# Shaping a nanobody interface against a DUF3303 protein

The target is a bacterial DUF3303 domain-containing protein: MQHYLIVWSFPTVEGSWQSCPGFADYINGGCPGDQFDGFALQYRVCEPISGSGVAIVQATDIGKVWAHLGPWIEGYGIQFEVNAVVTDREFASMWPAVEAAAAVV

The starting binder is a 117-residue nanobody: QVQLQESGGGLVEAGGSLRLSCLGSGLTSSIFYTGWFRQAPGKEREFVASIMVKYGGTNYADSVKGRFTISRDNAKNTVYLQMSSLKPEDTAVYYCAGFIREMKWVWGQGTQVTVSS

Predicted starting complex, target first:
């Protein structure tokens, strides 16, 4: 499982505002797309005033992240940034190998 | 327009099994998720299970994991909830619902499930 940082934003304030009832309904309906085989949402925070938000997810591959985001892309045209990321513990465990590779110059 | 119709509710003894069906009609291609919800007397409606209709991914409430299975037959526009190891606390009206492109839930009429001890 790989960690991904998802940053989402609406292109307009009007679009963000119009999405609020639907997103509230999704959440009150148990977030049906937030877990499935090869995908799990870890944490989500919303910035409703700016029409944006951030989520941390785990997925086996980016195709699972795309499947999670698909309804929101199709339904609202939300802009997403998706980056592969590591935890602080993973960062620390990777460093010896990175340091060794960089030592050549 | 999307319409959903539940069937398969009834009375069952504790430890028994029951299969609920949710038949979709109308613009069923607009459904992203089909879910089952339940409401016991005096309680709020709660999520039970859902399926990503096209993708097939499933999600379950902790209280039903390992006992309930959601599945689909897209050729029949039908979603099933197989309930096993039923308990008296599973007694509720069960609702089928679809989360559609307009980003809202469309609800069926509900079917009663009663689990006797």
């Amino acid at each position: 499982m790989q960690h991904y940082l998802i940053v989402w934003s609406f292109p307009t304030v009007e679009g963000s505002w119009q999405s609020c009832p639907g997103f509230a309904d999704y959440i009150n309906g148990g977030c049906p797309g937030d877990q499935f085989d090869g995908f799990a949402l870890q944490y989500r925070v919303c910035e409703p005033i700016s029409g944006s938000g951030v989520a941390i997810v785990q997925a086996t591959d980016i195709g699972k992240v795309w499947a999670h985001l698909g309804p929101w892309i199709e339904g609202y045209g939300i802009q997403f940034e998706v980056n592969a990321v590591v935890t602080d513990r993973e960062f620390a465990s990777m460093w010896p190998a990175v340091e060794a590779a960089a030592a050549v110059v | 327009q999307v319409q959903l119709q539940e069937s398969g509710g009834g009375l069952v003894e504790a430890g028994g099994s029951l299969r609920l069906s949710c038949l979709g009609s109308g613009l069923t291609s607009s459904i992203f998720y089909t879910g089952w919800f339940r409401q016991a007397p005096g309680k709020e409606r709660e999520f039970v299970a859902s399926i990503m209709v096209k993708y097939g991914g499933t999600n379950y409430a902790d209280s039903v994991k390992g006992r309930f299975t959601i599945s689909r037959d897209n050729a029949k526009n039908t979603v099933y909830l197989q309930m096993s190891s039923l308990k008296p606390e599973d007694t509720a009206v069960y609702y089928c619902a679809g989360f559609i492109r307009e980003m809202k839930w469309v609800w069926g009429q509900g079917t009663q499930v009663t689990v006797s001890s």

Residues are numbered sequentially along each chain, not by an antibody scheme. Every structure and outcome here is a computational prediction, not a laboratory measurement.

One side of the target site runs from G22 to F36 and includes acidic D25, aromatic Y26 and a glycine-rich stretch around P32. The other runs from K64 to Y76 and includes P71, W72 and acidic E74. The nanobody meets this surface with all three binding loops, CDR1 to CDR3, and its framework residues F37 and F47.

## M52F

In CDR2, M52 rests against target F36. The M52F candidate is predicted to bind more strongly than the starting design.

F52 keeps that contact and adds target G33, probably because a flat ring can lie close to a glycine. Elsewhere, binder R101 gains packing on target E74, while binder Y55 loses its hydrogen bond to target K64 and binder M103 leaves target G22. M52F is carried forward.

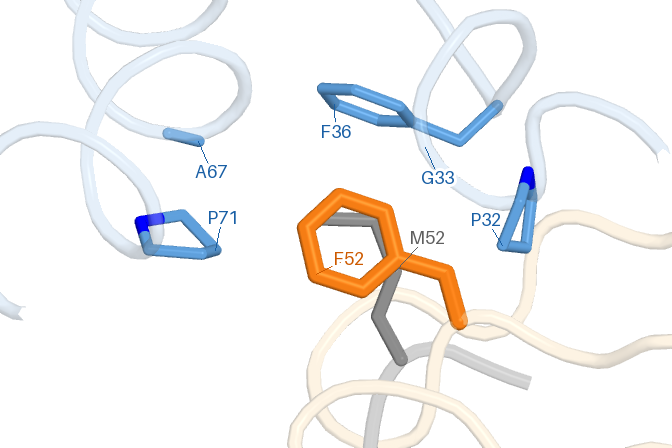
M52F near target G33 and F36, with the old side chain gray, the new one orange and target residues blue. Throughout, dashed lines are the polar contacts of just the one model drawn; some don't hold up in repeat predictions, and the text doesn't count them.

## Y33R

In CDR1, Y33 touches target Y26, P32, G33 and P71. For Y33R, the predicted result is a large loss of binding relative to the best design so far.

No reliable complex emerges. A flexible, charged side chain is probably a poor replacement for a ring on this largely nonpolar patch.

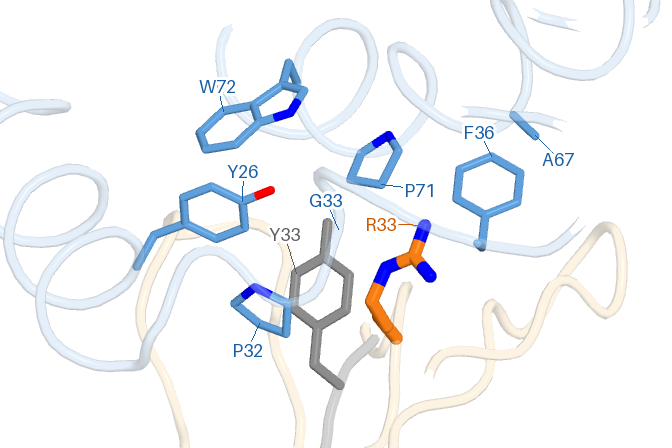
Y33R with target Y26, P32, G33 and P71.

## F32Y+Y33F+S50A+Y55S

Besides Y33, this candidate alters F32, which touches target P71 and E74; S50, which touches target P32; and Y55, which touches target F36 and A67. In the model, the combination strongly disfavors complex formation.

The binder cannot be placed with confidence. Even the conservative Y33F could matter, but the four effects cannot be separated.

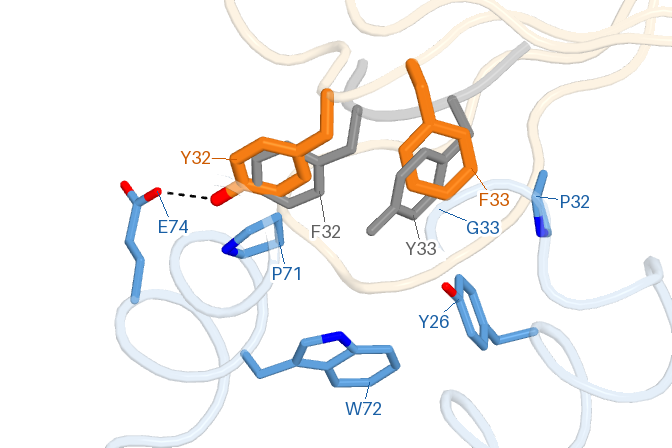
Y33F and F32Y with target Y26, P32, P71 and E74.

## Y33K

Lysine now replaces the binder ring that spans target Y26, P32, G33 and P71. Y33K is expected to bind far more weakly than the best design so far.

Its binding geometry is uncertain. Like arginine, lysine brings charge without an aromatic face, which suggests a shared cause.

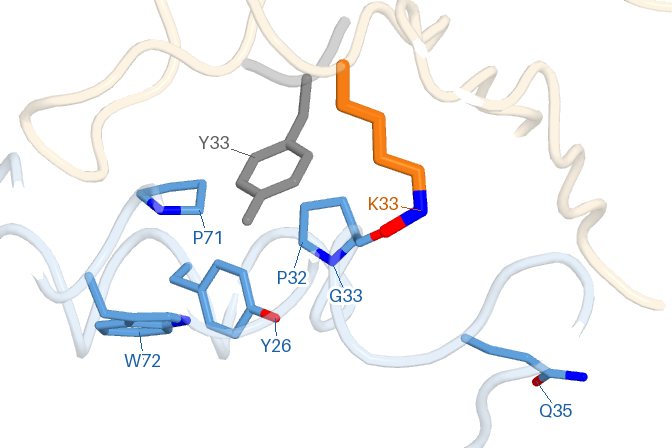
Y33K with target Y26, P32, G33 and P71.

## Y55E

In CDR2, Y55 lies against target F36 and A67. For Y55E, the computed result is a gain in binding over the best design so far.

E55 touches the same residues, so the contacts do not explain the gain. Attraction to nearby target K64 is plausible, although no salt bridge appears. Y55E is kept alongside M52F.

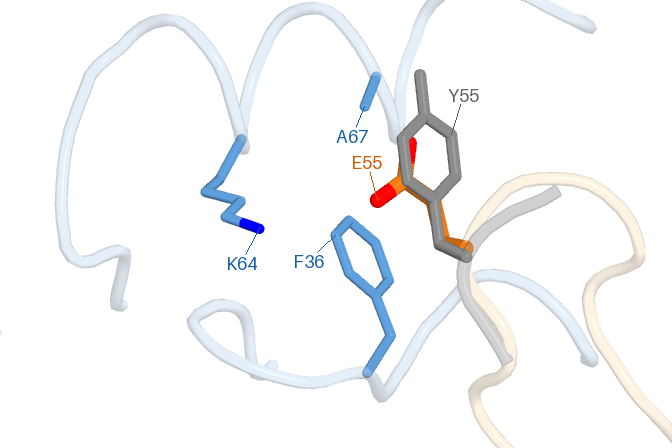
Y55E with target F36, K64 and A67.

## W105Q

In CDR3, W105 covers target D25, G29 and P32 and hydrogen-bonds to the D25 backbone. W105Q is predicted to disfavor complex formation severely.

The model finds no dependable arrangement. Glutamine can donate a hydrogen bond, but among these neighbors the broad tryptophan ring seems hard to spare.

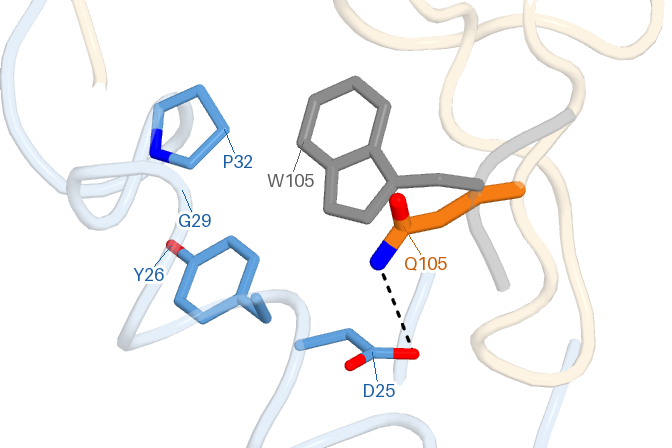
W105Q with target D25, Y26, G29 and P32.

## F32Y

In CDR1, F32 contacts target P71 and E74. F32Y is predicted to bind on par with the best design so far.

Y32 stays on target P71 and hydrogen-bonds to E74, while binder Y33 loses its P71 contact. The gain and loss may cancel, and the substitution is not adopted here.

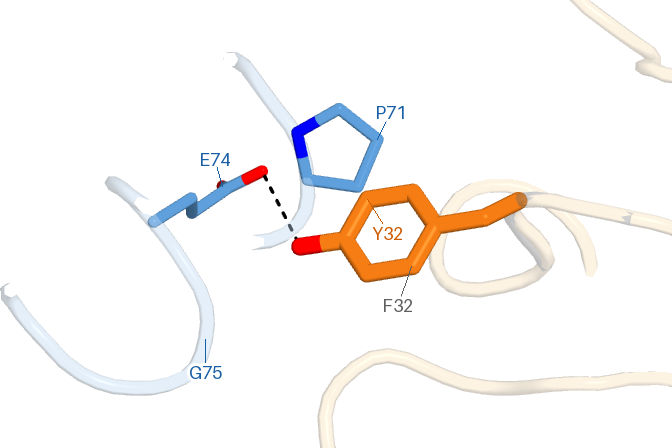
F32Y with target P71, E74 and G75.

## Y33E+S50T+G57P+F99V

Binder Y33 and S50 share target P32, binder G57 grazes target P32, Q35 and F36, and binder F99 lies on target G22, D25 and Y26. Substituting all four gives a large loss in predicted binding.

No trustworthy contacts can be assigned. Removing two rings probably strips away packing, and proline may distort CDR2, but no single cause is isolated.

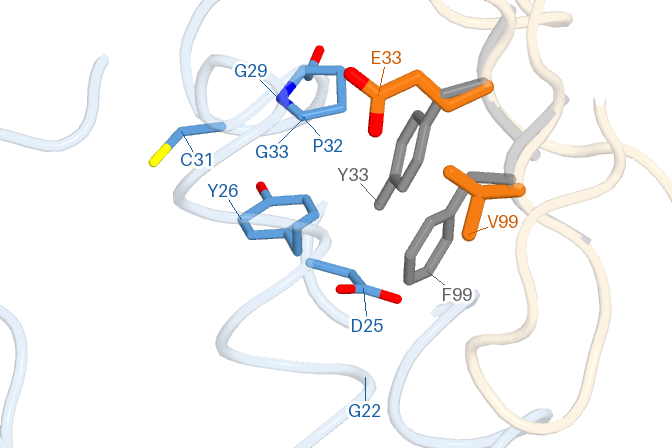
Y33E and F99V with target G22, D25, Y26 and P32.

## Y33R+F52W+E55D+G57R

Binder Y33 and F52 both touch target G33, while binder F52, E55 and, marginally, G57 meet target F36. This set of substitutions is expected to disfavor complex formation strongly.

The binder's position is unresolved. Y33R is very damaging alone and could account for the loss, so we learn little about the other three.

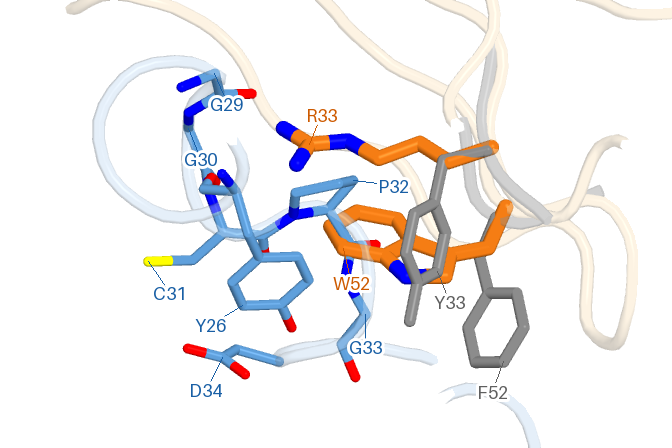
F52W and Y33R with target Y26, P32 and G33.

## T58P

In CDR2, T58 only brushes target Q35. T58P is expected to bind more weakly than the best design so far.

P58 makes no persistent target contact. With so little contact to lose, the likelier cause is the backbone, since proline restricts its angles and removes an amide hydrogen.

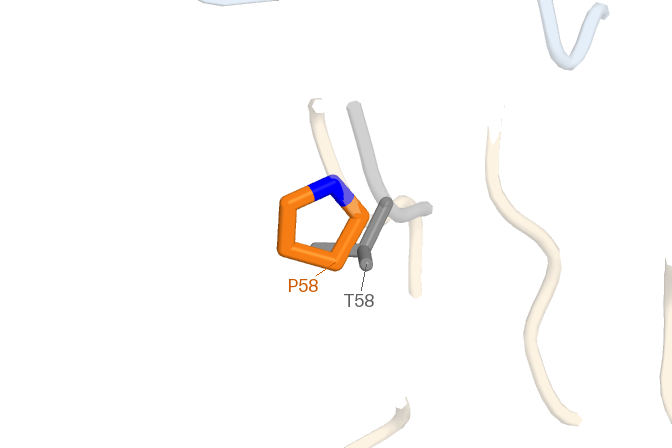
T58P, with no target residue close enough to draw.

## F32Y+F99Y+E102Q+W105Q

Binder F32 touches target P71 and E74, binder F99 and W105 sit on the helix around target D25, and binder E102 has no stable partner. For this candidate, the predicted result is a gain in binding over the best design so far.

Y32 hydrogen-bonds to target E74, and Y99 to the backbone of target D25. Q102 packs against target G75 and Y76, hydrogen-bonding to the G75 backbone and, through its own backbone, to Y76. Q105 retains only packing on target D25. Binder R101 adds a hydrogen bond to the target E74 backbone and contact with G75, while binder M103 trades target G75 and Y76 for G22.

Recall that F32Y alone is neutral and W105Q alone is very harmful. Y99 may take over the backbone bond that W105 supplied, and Q102 may benefit from shedding a negative charge, but neither is tested alone. All four substitutions are carried forward.

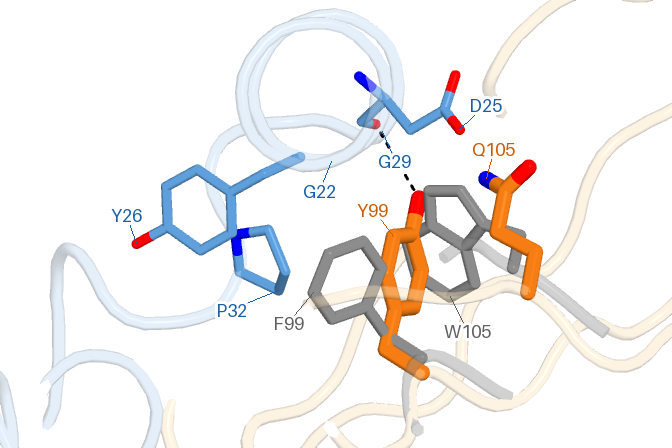
F99Y and W105Q with target G22, D25, Y26 and G29.

## Y32Q+Y33I+F52W+R101K

Binder Y32 and Y33 share target P71, binder F52 covers target G33 and F36, and binder R101 forms a salt bridge with target E74. In the model, replacing them together greatly disfavors complex formation.

No convincing bound structure results. Losing both CDR1 rings is a plausible cause, though the bulkier W52 and shorter K101 may contribute.

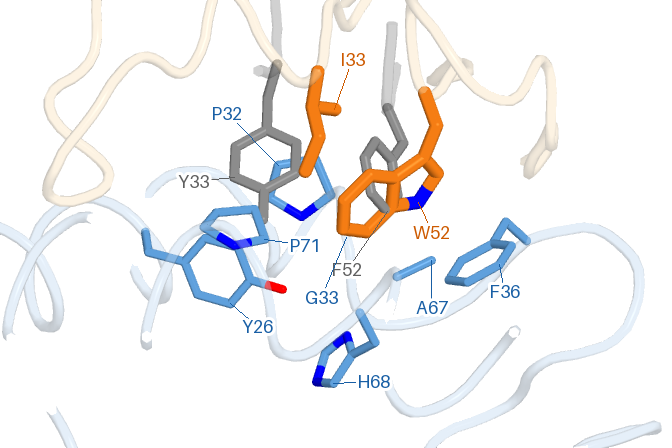
F52W and Y33I with target Y26, G33, F36 and P71.

## Y99W

In CDR3, Y99 packs against target D25 and hydrogen-bonds to its backbone. Y99W is predicted to bind more weakly than the best design so far.

W99 touches target D25 and G29 but lacks the hydrogen bond. A larger ring apparently does not make up for a well-placed hydroxyl.

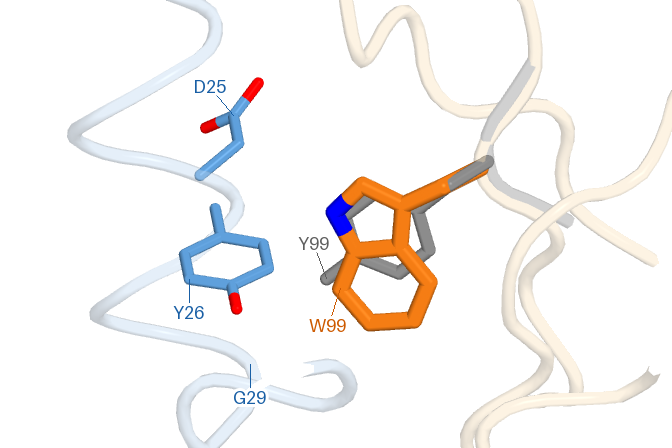
Y99W with target D25, Y26 and G29.

## Q105E

Binder Q105 rests on target D25. For Q105E, the computed result is a loss of binding relative to the best design so far.

E105 keeps the contact but puts one negative charge beside another. Because the shape hardly changes, repulsion is the likely cause. A new hydrogen bond from binder S50 to the target G29 backbone does not offset it.

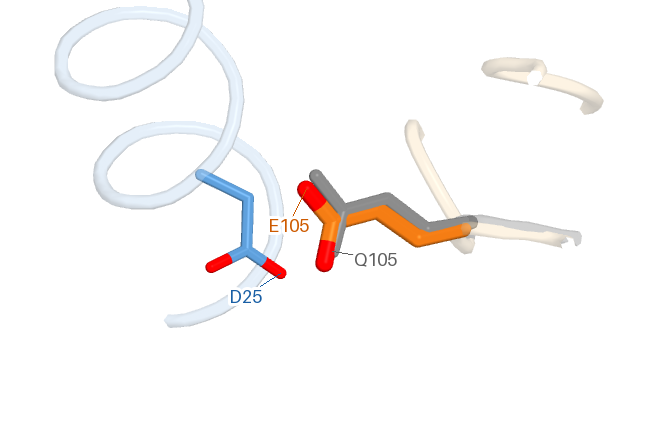
Q105E with target D25.

## Y32K

Binder Y32 lies on target P71 and hydrogen-bonds to E74. Y32K is predicted to disfavor complex formation sharply.

K32 still touches target P71, but the hydrogen bond disappears and no salt bridge with E74 replaces it. Since phenylalanine and tyrosine perform alike here, the ring probably matters more than a complementary charge.

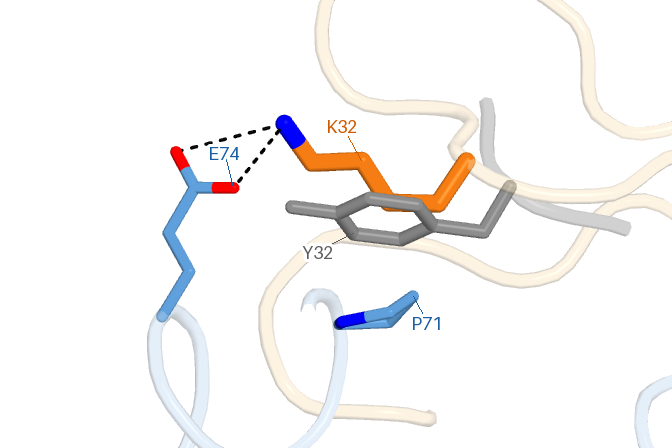
Y32K with target P71 and E74.

## Y33E

Binder Y33 still spans target Y26, P32, G33 and P71. Y33E on its own is expected to bind far more weakly than the best design so far.

The model settles on no clear complex. Burying a carboxylate against this patch probably costs hydration and returns little packing.

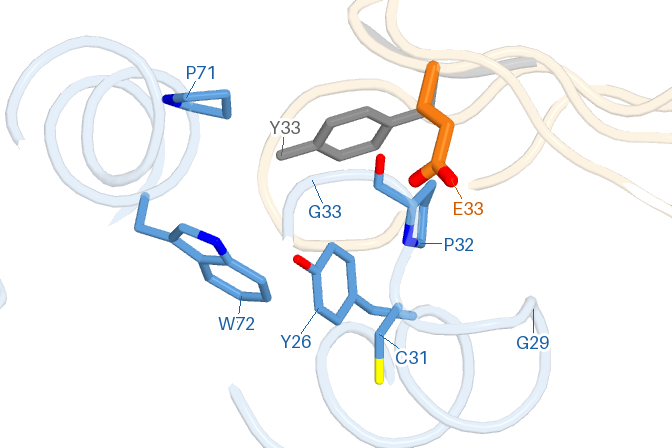
Y33E with target Y26, P32, G33 and P71.

## Y33D

The shorter aspartate replaces the same binder tyrosine between target Y26, P32, G33 and P71. The predicted result is a large loss of binding.

Again the binder's placement is unreliable. Both positive and negative side chains fail here, suggesting a need for an uncharged ring.

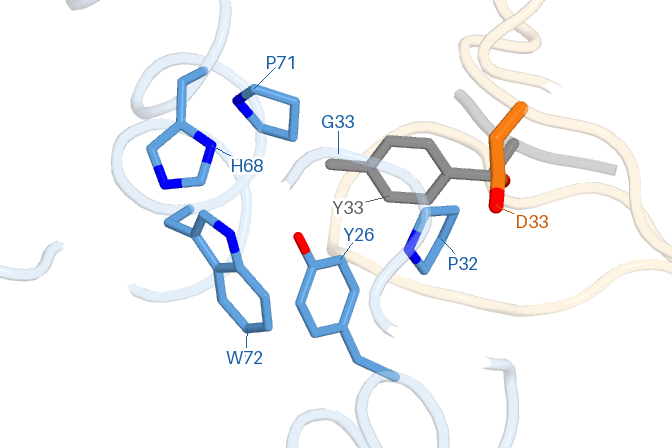
Y33D with target Y26, P32, G33 and P71.

## The resulting design

The best design overall is M52F+Y55E+F32Y+F99Y+E102Q+W105Q. Its interface is modelled with confidence, and it is predicted to bind far better than the starting design.

Its sequence is: QVQLQESGGGLVEAGGSLRLSCLGSGLTSSIYYTGWFRQAPGKEREFVASIFVKEGGTNYADSVKGRFTISRDNAKNTVYLQMSSLKPEDTAVYYCAGYIRQMKQVWGQGTQVTVSS

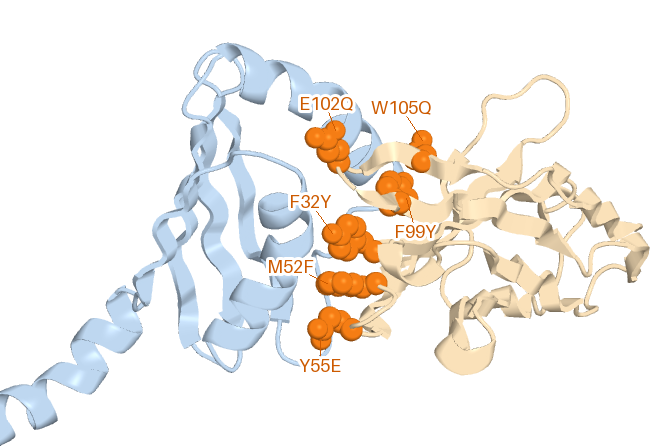
The whole final complex, with the target pale blue, the binder pale orange and side chains that differ from the start as orange spheres.

## What this target wants from a binder

The predictions favor aromatic rings over the target's prolines and glycines. Binder Y33 links both sides of the site, and every candidate that replaces it fares far worse. Binder position 32 suits phenylalanine or tyrosine against target P71, and position 52 prefers phenylalanine to methionine against target G33 and F36. At binder position 55, glutamate is favored over tyrosine.

In CDR3, the favored arrangement is polar: Y99 bonds to the target D25 backbone, R101 pairs with target E74, and Q102 engages target G75 and Y76. Neutral Q105 is acceptable with its accompanying substitutions, whereas without them tryptophan is much preferred.

The predictions argue against charge at binder position 33, lysine at 32, proline at 58, tryptophan in place of Y99, and an acidic residue at 105 beside target D25.